Side-chain swaps in a nanobody against a bacterial WGR domain-containing protein

The target, a bacterial WGR domain-containing protein: MSQTIVKSTALFFKDGTSDKEYNAMIEEVAGGYLVNFAYGRRGNATSTGTKTTSPVTLDAAEKIYAKLVQEKTSKGYVPDGAGT

The starting nanobody (VHH): QVQLVESGGGSVQAGGSLRLSCAASGNTRSLIAMGWFRQGPGKEREGVASIVLAFGKAYYTDSVKGRFTISQDNAKNTIYLQMNSLKPEDTAMYFCAGIAREFVRLTAPSSYAYWGRGTQVTVSS

Backbone model:
């Protein structure tokens, strides 16, 4: 399989009764890169989407990805960073 | 830490079907992707199928495309490999593996931090 996911992260928000998950990824495809996302309540079906209806450059994809991640982290989403 | 446990292996005649399961336990929220690798006698371990968990997006090696299907059960932290139209060449030890890193190359064993002990699949002519 030659498909490559260049970056991917999962972000979580839990506050009171809210228990949400947000995922973003950069995927390499023919002609460039896509920035895709998935979100929803944890344990339930997720909704998916894309910020890139057609492939873009890696530099553009990285900027879109970083903006998505920053927007979520500024709202209190955290990585599932139980590793530290 | 994450533990992966495979099941569902066995012996079957060519043309038959088997379904493998891999249950994950421990810090399963850290997993980004899971997949199946296999190693036949005297061969190197090779990727078979992988799934990016949050997106439900599956990838397959060419030799199994159209015959094998990877799937997931979100509620049980489990992935499956449905193997149809089995051939003697599919005989191998099958391993479940998991990725917890942000950067992901789905076909590279070095990207996978967690490994199961494997389950044997034997396909006789």
């Amino acid at each position: 399989m030659s498909q490559t996911i260049v970056k991917s992260t999962a972000l979580f928000f839990k506050d009171g009764t809210s228990d949400k998950e947000y995922n973003a990824m950069i995927e390499e495809v023919a002609g460039g890169y896509l920035v895709n996302f998935a979100y929803g309540r944890r344990g339930n079906a997720t909704s998916t989407g894309t910020k890139t209806t057609s492939p873009v450059t890696l530099d553009a994809a990285e900027k879109i990805y970083a903006k998505l991640v920053q927007e979520k982290t500024s709202k209190g989403y955290v990585p599932d960073g139980a590793g530290t | 830490q994450v533990q992966l446990v495979e099941s569902g292996g066995g012996s079957v005649q060519a043309g038959g079907s088997l379904r493998l399961s891999c249950a994950a336990s421990g810090n399963t929220r850290s997993l980004i992707a899971m997949g199946w690798f296999r190693q036949g006698p005297g061969k190197e371990r090779e990727g078979v199928a992988s799934i990016v968990l949050a997106f439900g997006k599956a990838y397959y090696t060419d030799s199994v495309k159209g015959r094998f299907t990877i799937s997931q059960d979100n509620a049980k932290n489990t992935i499956y490999l449905q193997m149809n139209s089995l051939k003697p060449e599919d005989t191998a030890m099958y391993f479940c593996a998991g990725i917890a890193r942000e950067f992901v190359r789905l076909t590279a064993p070095s990207s996978y931090a967690y490994w199961g002990r494997g389950t044997q699949v034997t396909v006789s002519s």

The site was mostly strand, covering the target's N-terminal stretch and the surface around its Asn23, Met25, Glu27 and Asn36 to Ala38. At the start, the binder's CDR3 lay along the N-terminal stretch, CDR2 covered the neighbouring strands, and CDR1 reached the target's Arg42 and Asp80. Numbering is sequential along each chain, with no antibody scheme applied.

Every structure here, and every gain or loss in binding, was computed rather than measured. Each candidate was built on the best design so far, the reference, and compared with it.

Candidate 1. For the V52G/E102R/R105N variant, predicted affinity declined sharply. No reliable pose emerged. In the reference, the binder's Val52 had packed on target Ile5, its Glu102 had lain against target Ser8 and Thr9 and hydrogen-bonded to Tyr65, and its Arg105 had only brushed the target. Removing a hydrophobic side chain or reversing a charge could each have been costly.

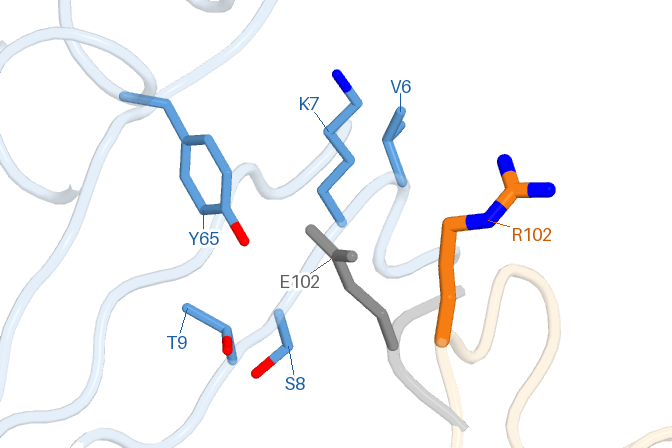
E102R near target Ser8, Thr9 and Tyr65, with the variant laid onto the earlier pose (old side chain gray, new one orange, target residues blue). Throughout, dashed lines are the polar contacts of just the one model drawn; the description keeps to bonds found in a majority of the models.

Candidate 2. With N27G/K57G/Y59L in place, the target was predicted to be engaged far worse than by the reference. The complex could not be modelled with confidence. The binder's Asn27 had been marginal, but its Lys57 and Tyr59 had held target Glu27 by a salt bridge and a hydrogen bond. Glycine and leucine side chains can supply neither, which probably mattered.

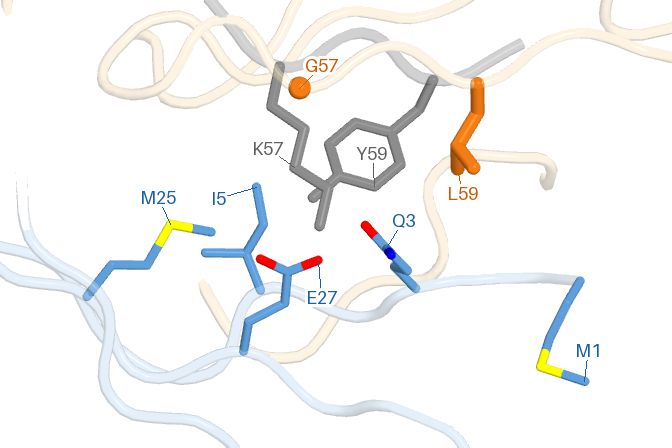
Y59L and K57G with target Met1, Gln3 and Glu27.

Candidate 3. Consider R29D/F55Y: relative to the reference, modelled affinity was greatly lowered. No dependable pose remained. The binder's Arg29 had formed a salt bridge with target Asp80, which aspartate would tend to repel. Its Phe55 had sat on the target's Asn23 to Met25 and Asn36 to Ala38, where an added hydroxyl may have fitted poorly.

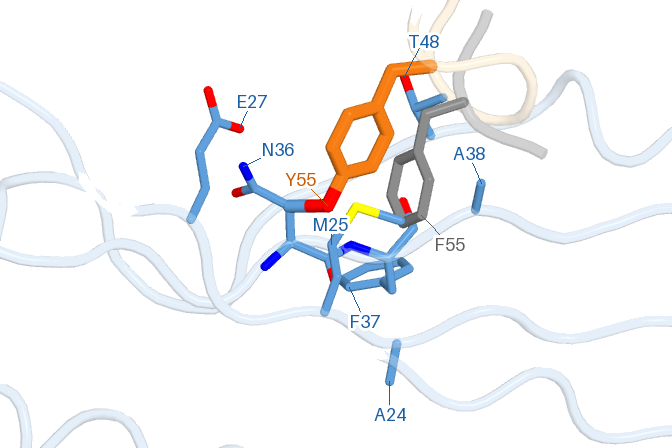
F55Y with target Ala24, Met25 and Asn36 to Ala38.

Candidate 4. The computed verdict on V52L/V104F/T107S was improved binding. The binder's Leu52 packed on target Met25, whereas valine had met Ile5. Where Val104 had just grazed the target, Phe104 packed on its Ile5 and made a backbone-to-backbone hydrogen bond with it. Ser107 kept the packing on target Met1 and added a similar bond. Together these apparently outweighed losing the bond from binder Glu102 to target Tyr65, and this became the reference.

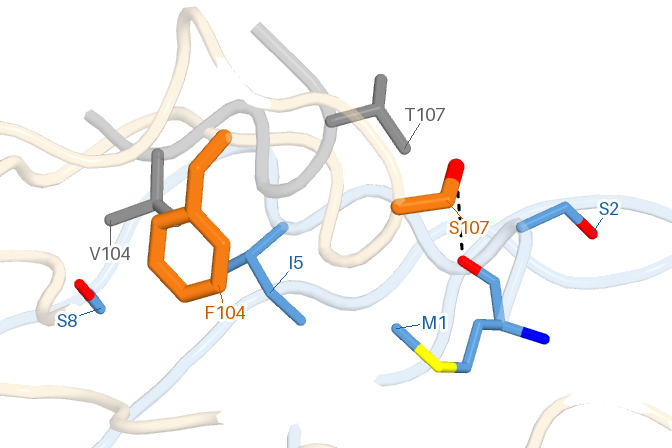
V104F and T107S with target Met1 and Ile5.

Candidate 5. For the F103Y/F104Y variant, affinity was predicted to decline. The binder's Phe103 had packed on target Thr4 and Val6, but Tyr103 made only glancing contact. Tyr104 kept the backbone bond to target Ile5 and lost the packing. Hydroxyls at the ring tips may have kept the loop from settling as closely.

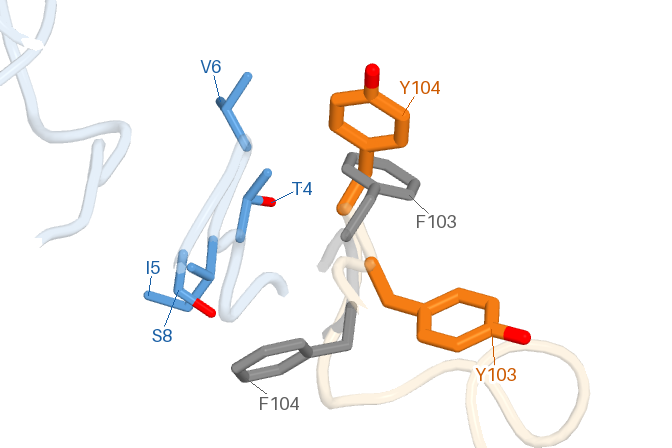
F104Y and F103Y with target Thr4, Ile5 and Val6.

Candidate 6. With S30M/L52A/R101M in place, the model had the target engaged worse than by the reference. Binder positions 30 and 101 had little contact before or after. The clearest loss was at 52, where alanine seemed too short to reach target Met25. New contacts elsewhere, including a salt bridge from binder Arg105 to target Glu28, did not compensate.

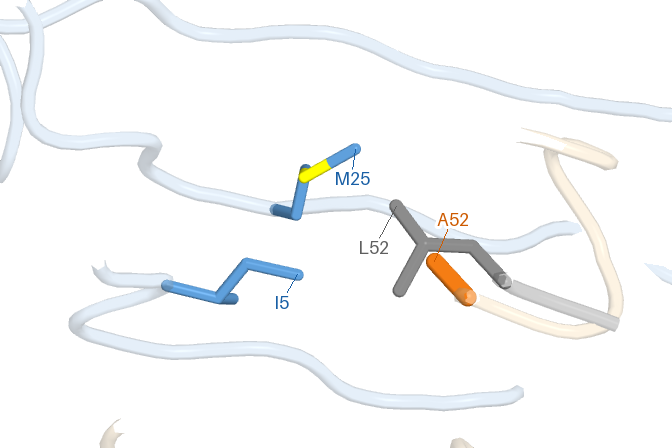
L52A with target Ile5 and Met25.

Candidate 7. Consider R29W/A54Y/F55T/E102Y, which lowered predicted affinity steeply. No trustworthy pose was found. Threonine could hardly cover the target surface that the binder's Phe55 had. Bulky rings also replaced its Arg29, Ala54 and Glu102, which had met target Arg42, Asn23 and Ser8 respectively, so the blame could not be divided.

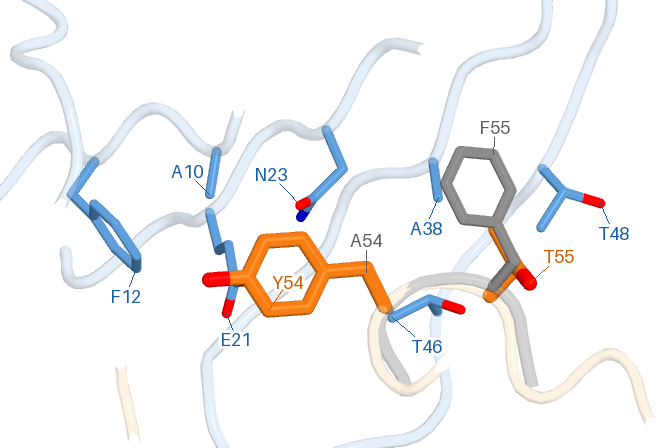
F55T and A54Y near target Asn23, Ala38 and Thr46, with the variant laid onto the earlier pose.

Candidate 8. The verdict on F55W/F104I was reduced binding in the prediction. The binder's Trp55 occupied much the same patch as phenylalanine, gaining target Ala24 but losing Asn36. Its Ile104 lost both the packing and the backbone bond with target Ile5, and its Tyr59 stopped hydrogen-bonding to target Glu27. The larger ring at 55 seemed to fit, but the surrounding contacts suffered.

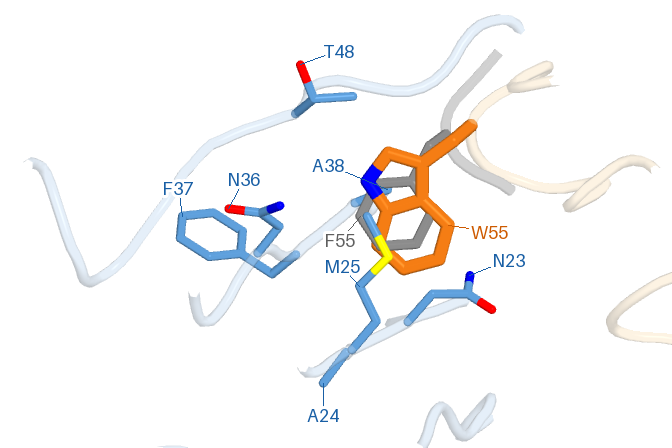
F55W with target Asn23 to Met25 and Asn36 to Ala38.

Candidate 9. For the F55Y/F103V/F104I/S107W variant, computed affinity fell a long way. The binder had no convincing placement. Three phenylalanines that had packed on the target were replaced at once, and a bulky tryptophan took over from the small serine against target Met1. Any of these could have spoiled the fit.

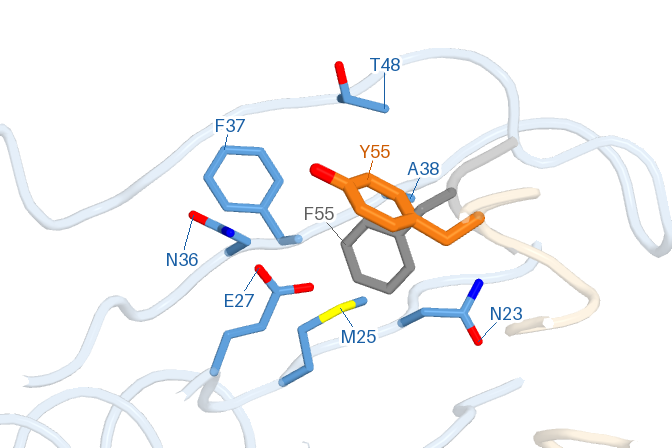
F55Y with target Asn23, Met25 and Asn36 to Ala38.

Candidate 10. With F103W/F104L in place, predicted engagement of the target was much worse than the reference's. The pose became uncertain. The original rings had packed along target Thr4, Ile5 and Val6, so enlarging one and exchanging the other for a branched chain may have upset CDR3's fit to that strand.

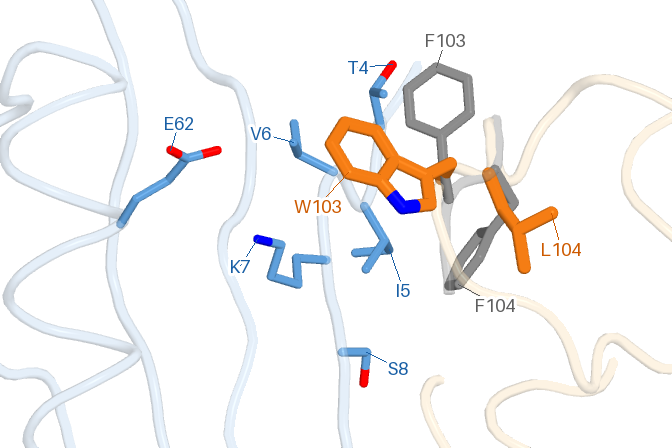
F103W and F104L with target Thr4, Ile5 and Val6.

Candidate 11. Consider F104L/L106H: modelled affinity was lowered by a wide margin. The binder shifted on the target. Its Leu104 gave up the packing and backbone bond with target Ile5. Its His106 packed on target Thr4 and Ile5 and bonded to the Ile5 backbone, replacing leucine's backbone bond with Gln3. Binder Tyr59 also lost its bond to target Glu27. The new contacts were apparently a poor trade for the old alignment.

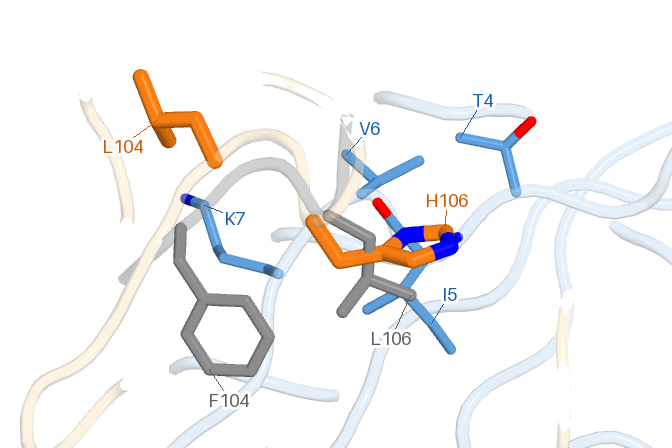
L106H and F104L with target Thr4 to Lys7, the old binder laid onto the new pose.

Candidate 12. The predicted verdict on I32L/E102G was improved binding. The binder's Leu32 lightly touched target Ala10 and Asn23 as well as Ser8. Gly102 made a backbone-to-backbone hydrogen bond with target Ser8, which Glu102 had also bonded through a backbone contact. Glycine's flexibility may have eased the loop against the strand, though the swaps were not separated. Both were carried forward.

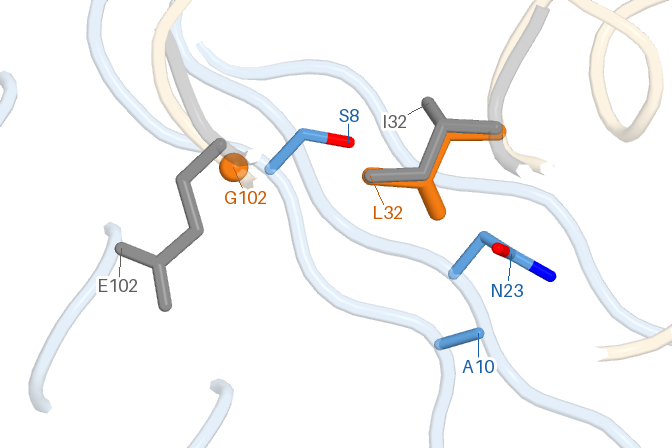
E102G and I32L with target Ser8, Ala10 and Asn23.

Candidate 13. For the N27V/L52I/F104E variant, predicted affinity declined. The binder's Val27 made no lasting contact, and its Ile52 still packed on target Met25. Glu104 gained a salt bridge with target Lys7 but abandoned Ile5, while hydrogen bonds to target Thr4, Ser8 and Thr46 disappeared. The ion pair seemed not to repay those losses.

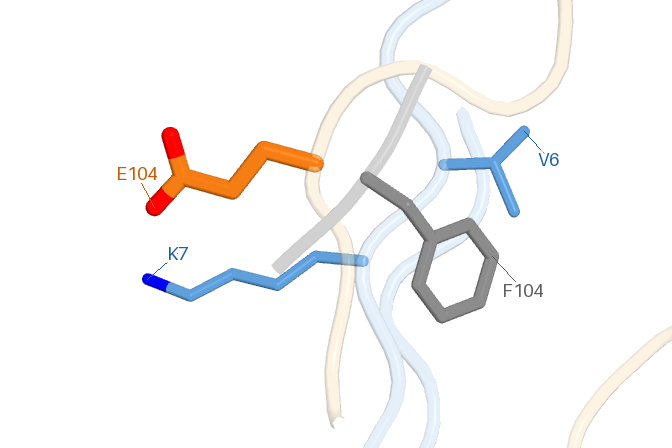
F104E with target Val6 and Lys7, the old binder laid onto the new pose.

Candidate 14. With I99R/F103R/A113S in place, the target was predicted to be engaged better than by the reference. Binder positions 99 and 113 stayed off the target. Arg103 packed on target Thr4 and Val6 as phenylalanine had, plausibly through its long aliphatic stem. Packing appeared between binder Leu106 and target Ile5, and between binder Tyr59 and target Glu27, but bonds to target Thr4 and Ser8 went. The contacts did not clearly explain the gain. This became the reference.

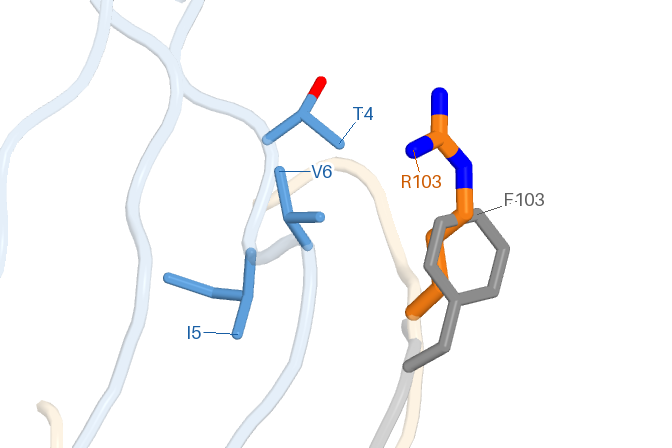
F103R with target Thr4, Ile5 and Val6.

Candidate 15. Consider G102D/F104V, for which computed affinity was lowered. The binder's Asp102 only skimmed the target, like the glycine before it, and its Val104 kept both the backbone bond and the packing with target Ile5. Binder Arg101 even gained a salt bridge with target Glu21, though Arg105 came off target Thr4. These contacts left the decline largely unexplained.

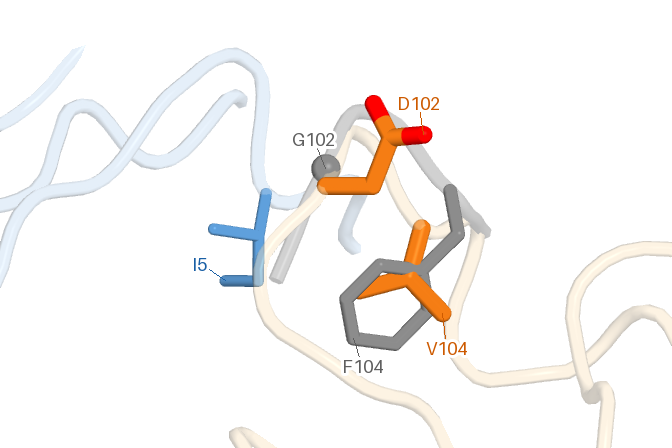
F104V and G102D with target Ile5.

Candidate 16. The modelled verdict on A54D/F104I was reduced binding. This time the binder's Ile104 preserved both interactions with target Ile5. Its Asp54 still packed on target Asn23 and gained a backbone hydrogen bond with Thr46, but it put a negative charge near target Glu21. That repulsion was a plausible cause, although the swap at 104 may have contributed.

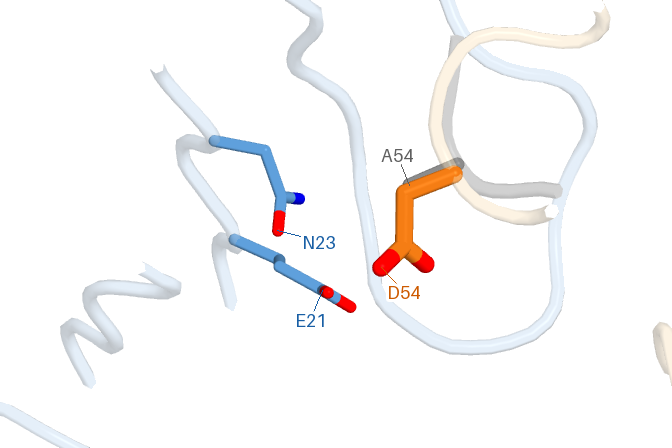
A54D with target Glu21 and Asn23.

Candidate 17. For the T28I/A54I/A58T/S111D variant, predicted affinity improved. Of the swapped binder residues, only Ile54 touched the target, packing on Asn23 as alanine had, with more hydrophobic surface and no charge to repel Glu21. Binder Arg101 gained a hydrogen bond to target Ser8, while Arg105 left target Thr4. The other swaps may have acted indirectly, and all four were kept.

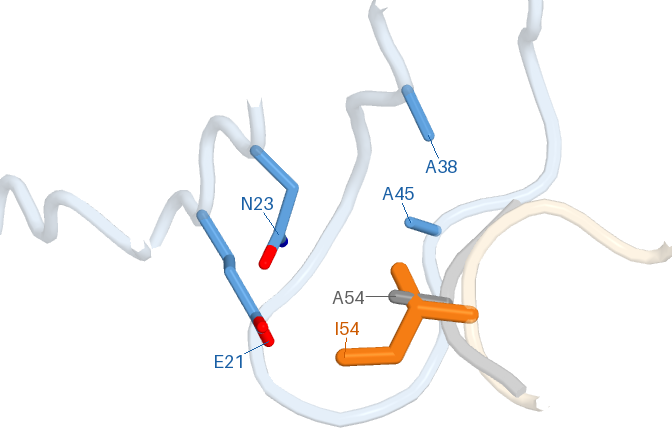
A54I with target Glu21, Asn23, Ala38 and Ala45.

Candidate 18. With K57Y/R103V in place, the target was predicted to be engaged far worse than by the reference. The binder's Tyr57 packed on target Met25 and Asn36 but forfeited the salt bridge with Glu27. The shorter Val103 kept target Val6 and lost Thr4. Binder Arg101 and Leu106 also let go of target Ser8 and Ile5 respectively. Added aromatic packing apparently could not make up for all that.

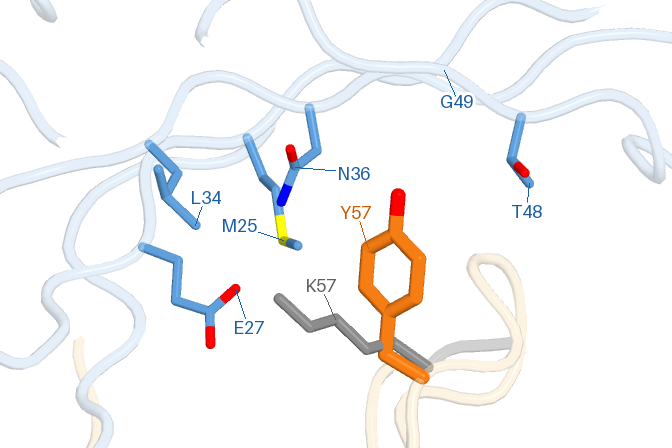
K57Y with target Met25, Glu27 and Asn36.

The best design overall was candidate 17, which accumulated the swaps from candidates 4, 12, 14 and 17. It was predicted to bind far better than the start, with a confidently modelled interface.

Its sequence: QVQLVESGGGSVQAGGSLRLSCAASGNIRSLLAMGWFRQGPGKEREGVASILLIFGKTYYTDSVKGRFTISQDNAKNTIYLQMNSLKPEDTAMYFCAGRARGRFRLSAPSDYSYWGRGTQVTVSS

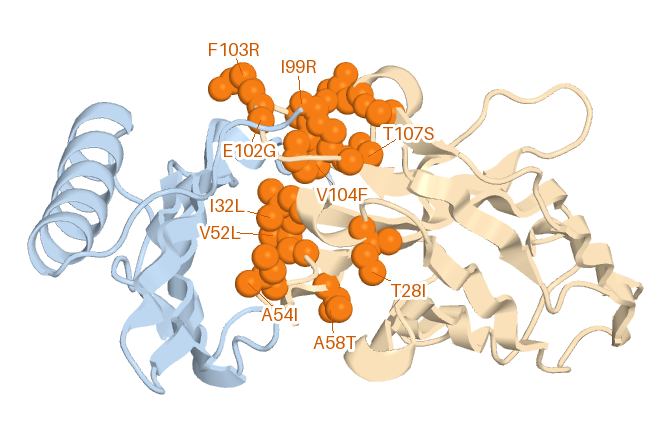
The whole final complex, with the target pale blue, the binder pale orange and side chains that differ from the start as orange spheres.

Swaps always came in groups, so preferences at single positions remained inferences. In CDR2, the predictions favored Phe55 on the target's Asn23 to Met25 and Asn36 to Ala38, supported by Leu52 on target Ile5 and Met25 and an uncharged, aliphatic Ile54 on target Asn23. They also favored keeping Lys57 and Tyr59 as salt-bridge and hydrogen-bond partners for target Glu27.

In CDR3, they favored a close fit along the target's N-terminal stretch. Binder Phe104 and Leu106 packed on target Ile5 and paired their backbones with Ile5 and Gln3 respectively, and a small Ser107 met target Met1. Position 103 suited a side chain spanning target Thr4 and Val6, as arginine and phenylalanine did. Glycine served at 102, beside an Arg101 that hydrogen-bonded to target Ser8 and Asn23.

The predictions argued against replacing the binder's Phe55 or Phe104, even with tyrosine, since every candidate that did so lost ground. They also disfavored shrinking binder position 52 to alanine or glycine, placing an acid at 54 beside target Glu21, and trading away the bonds to target Glu27 or the backbone pairing for new contacts elsewhere.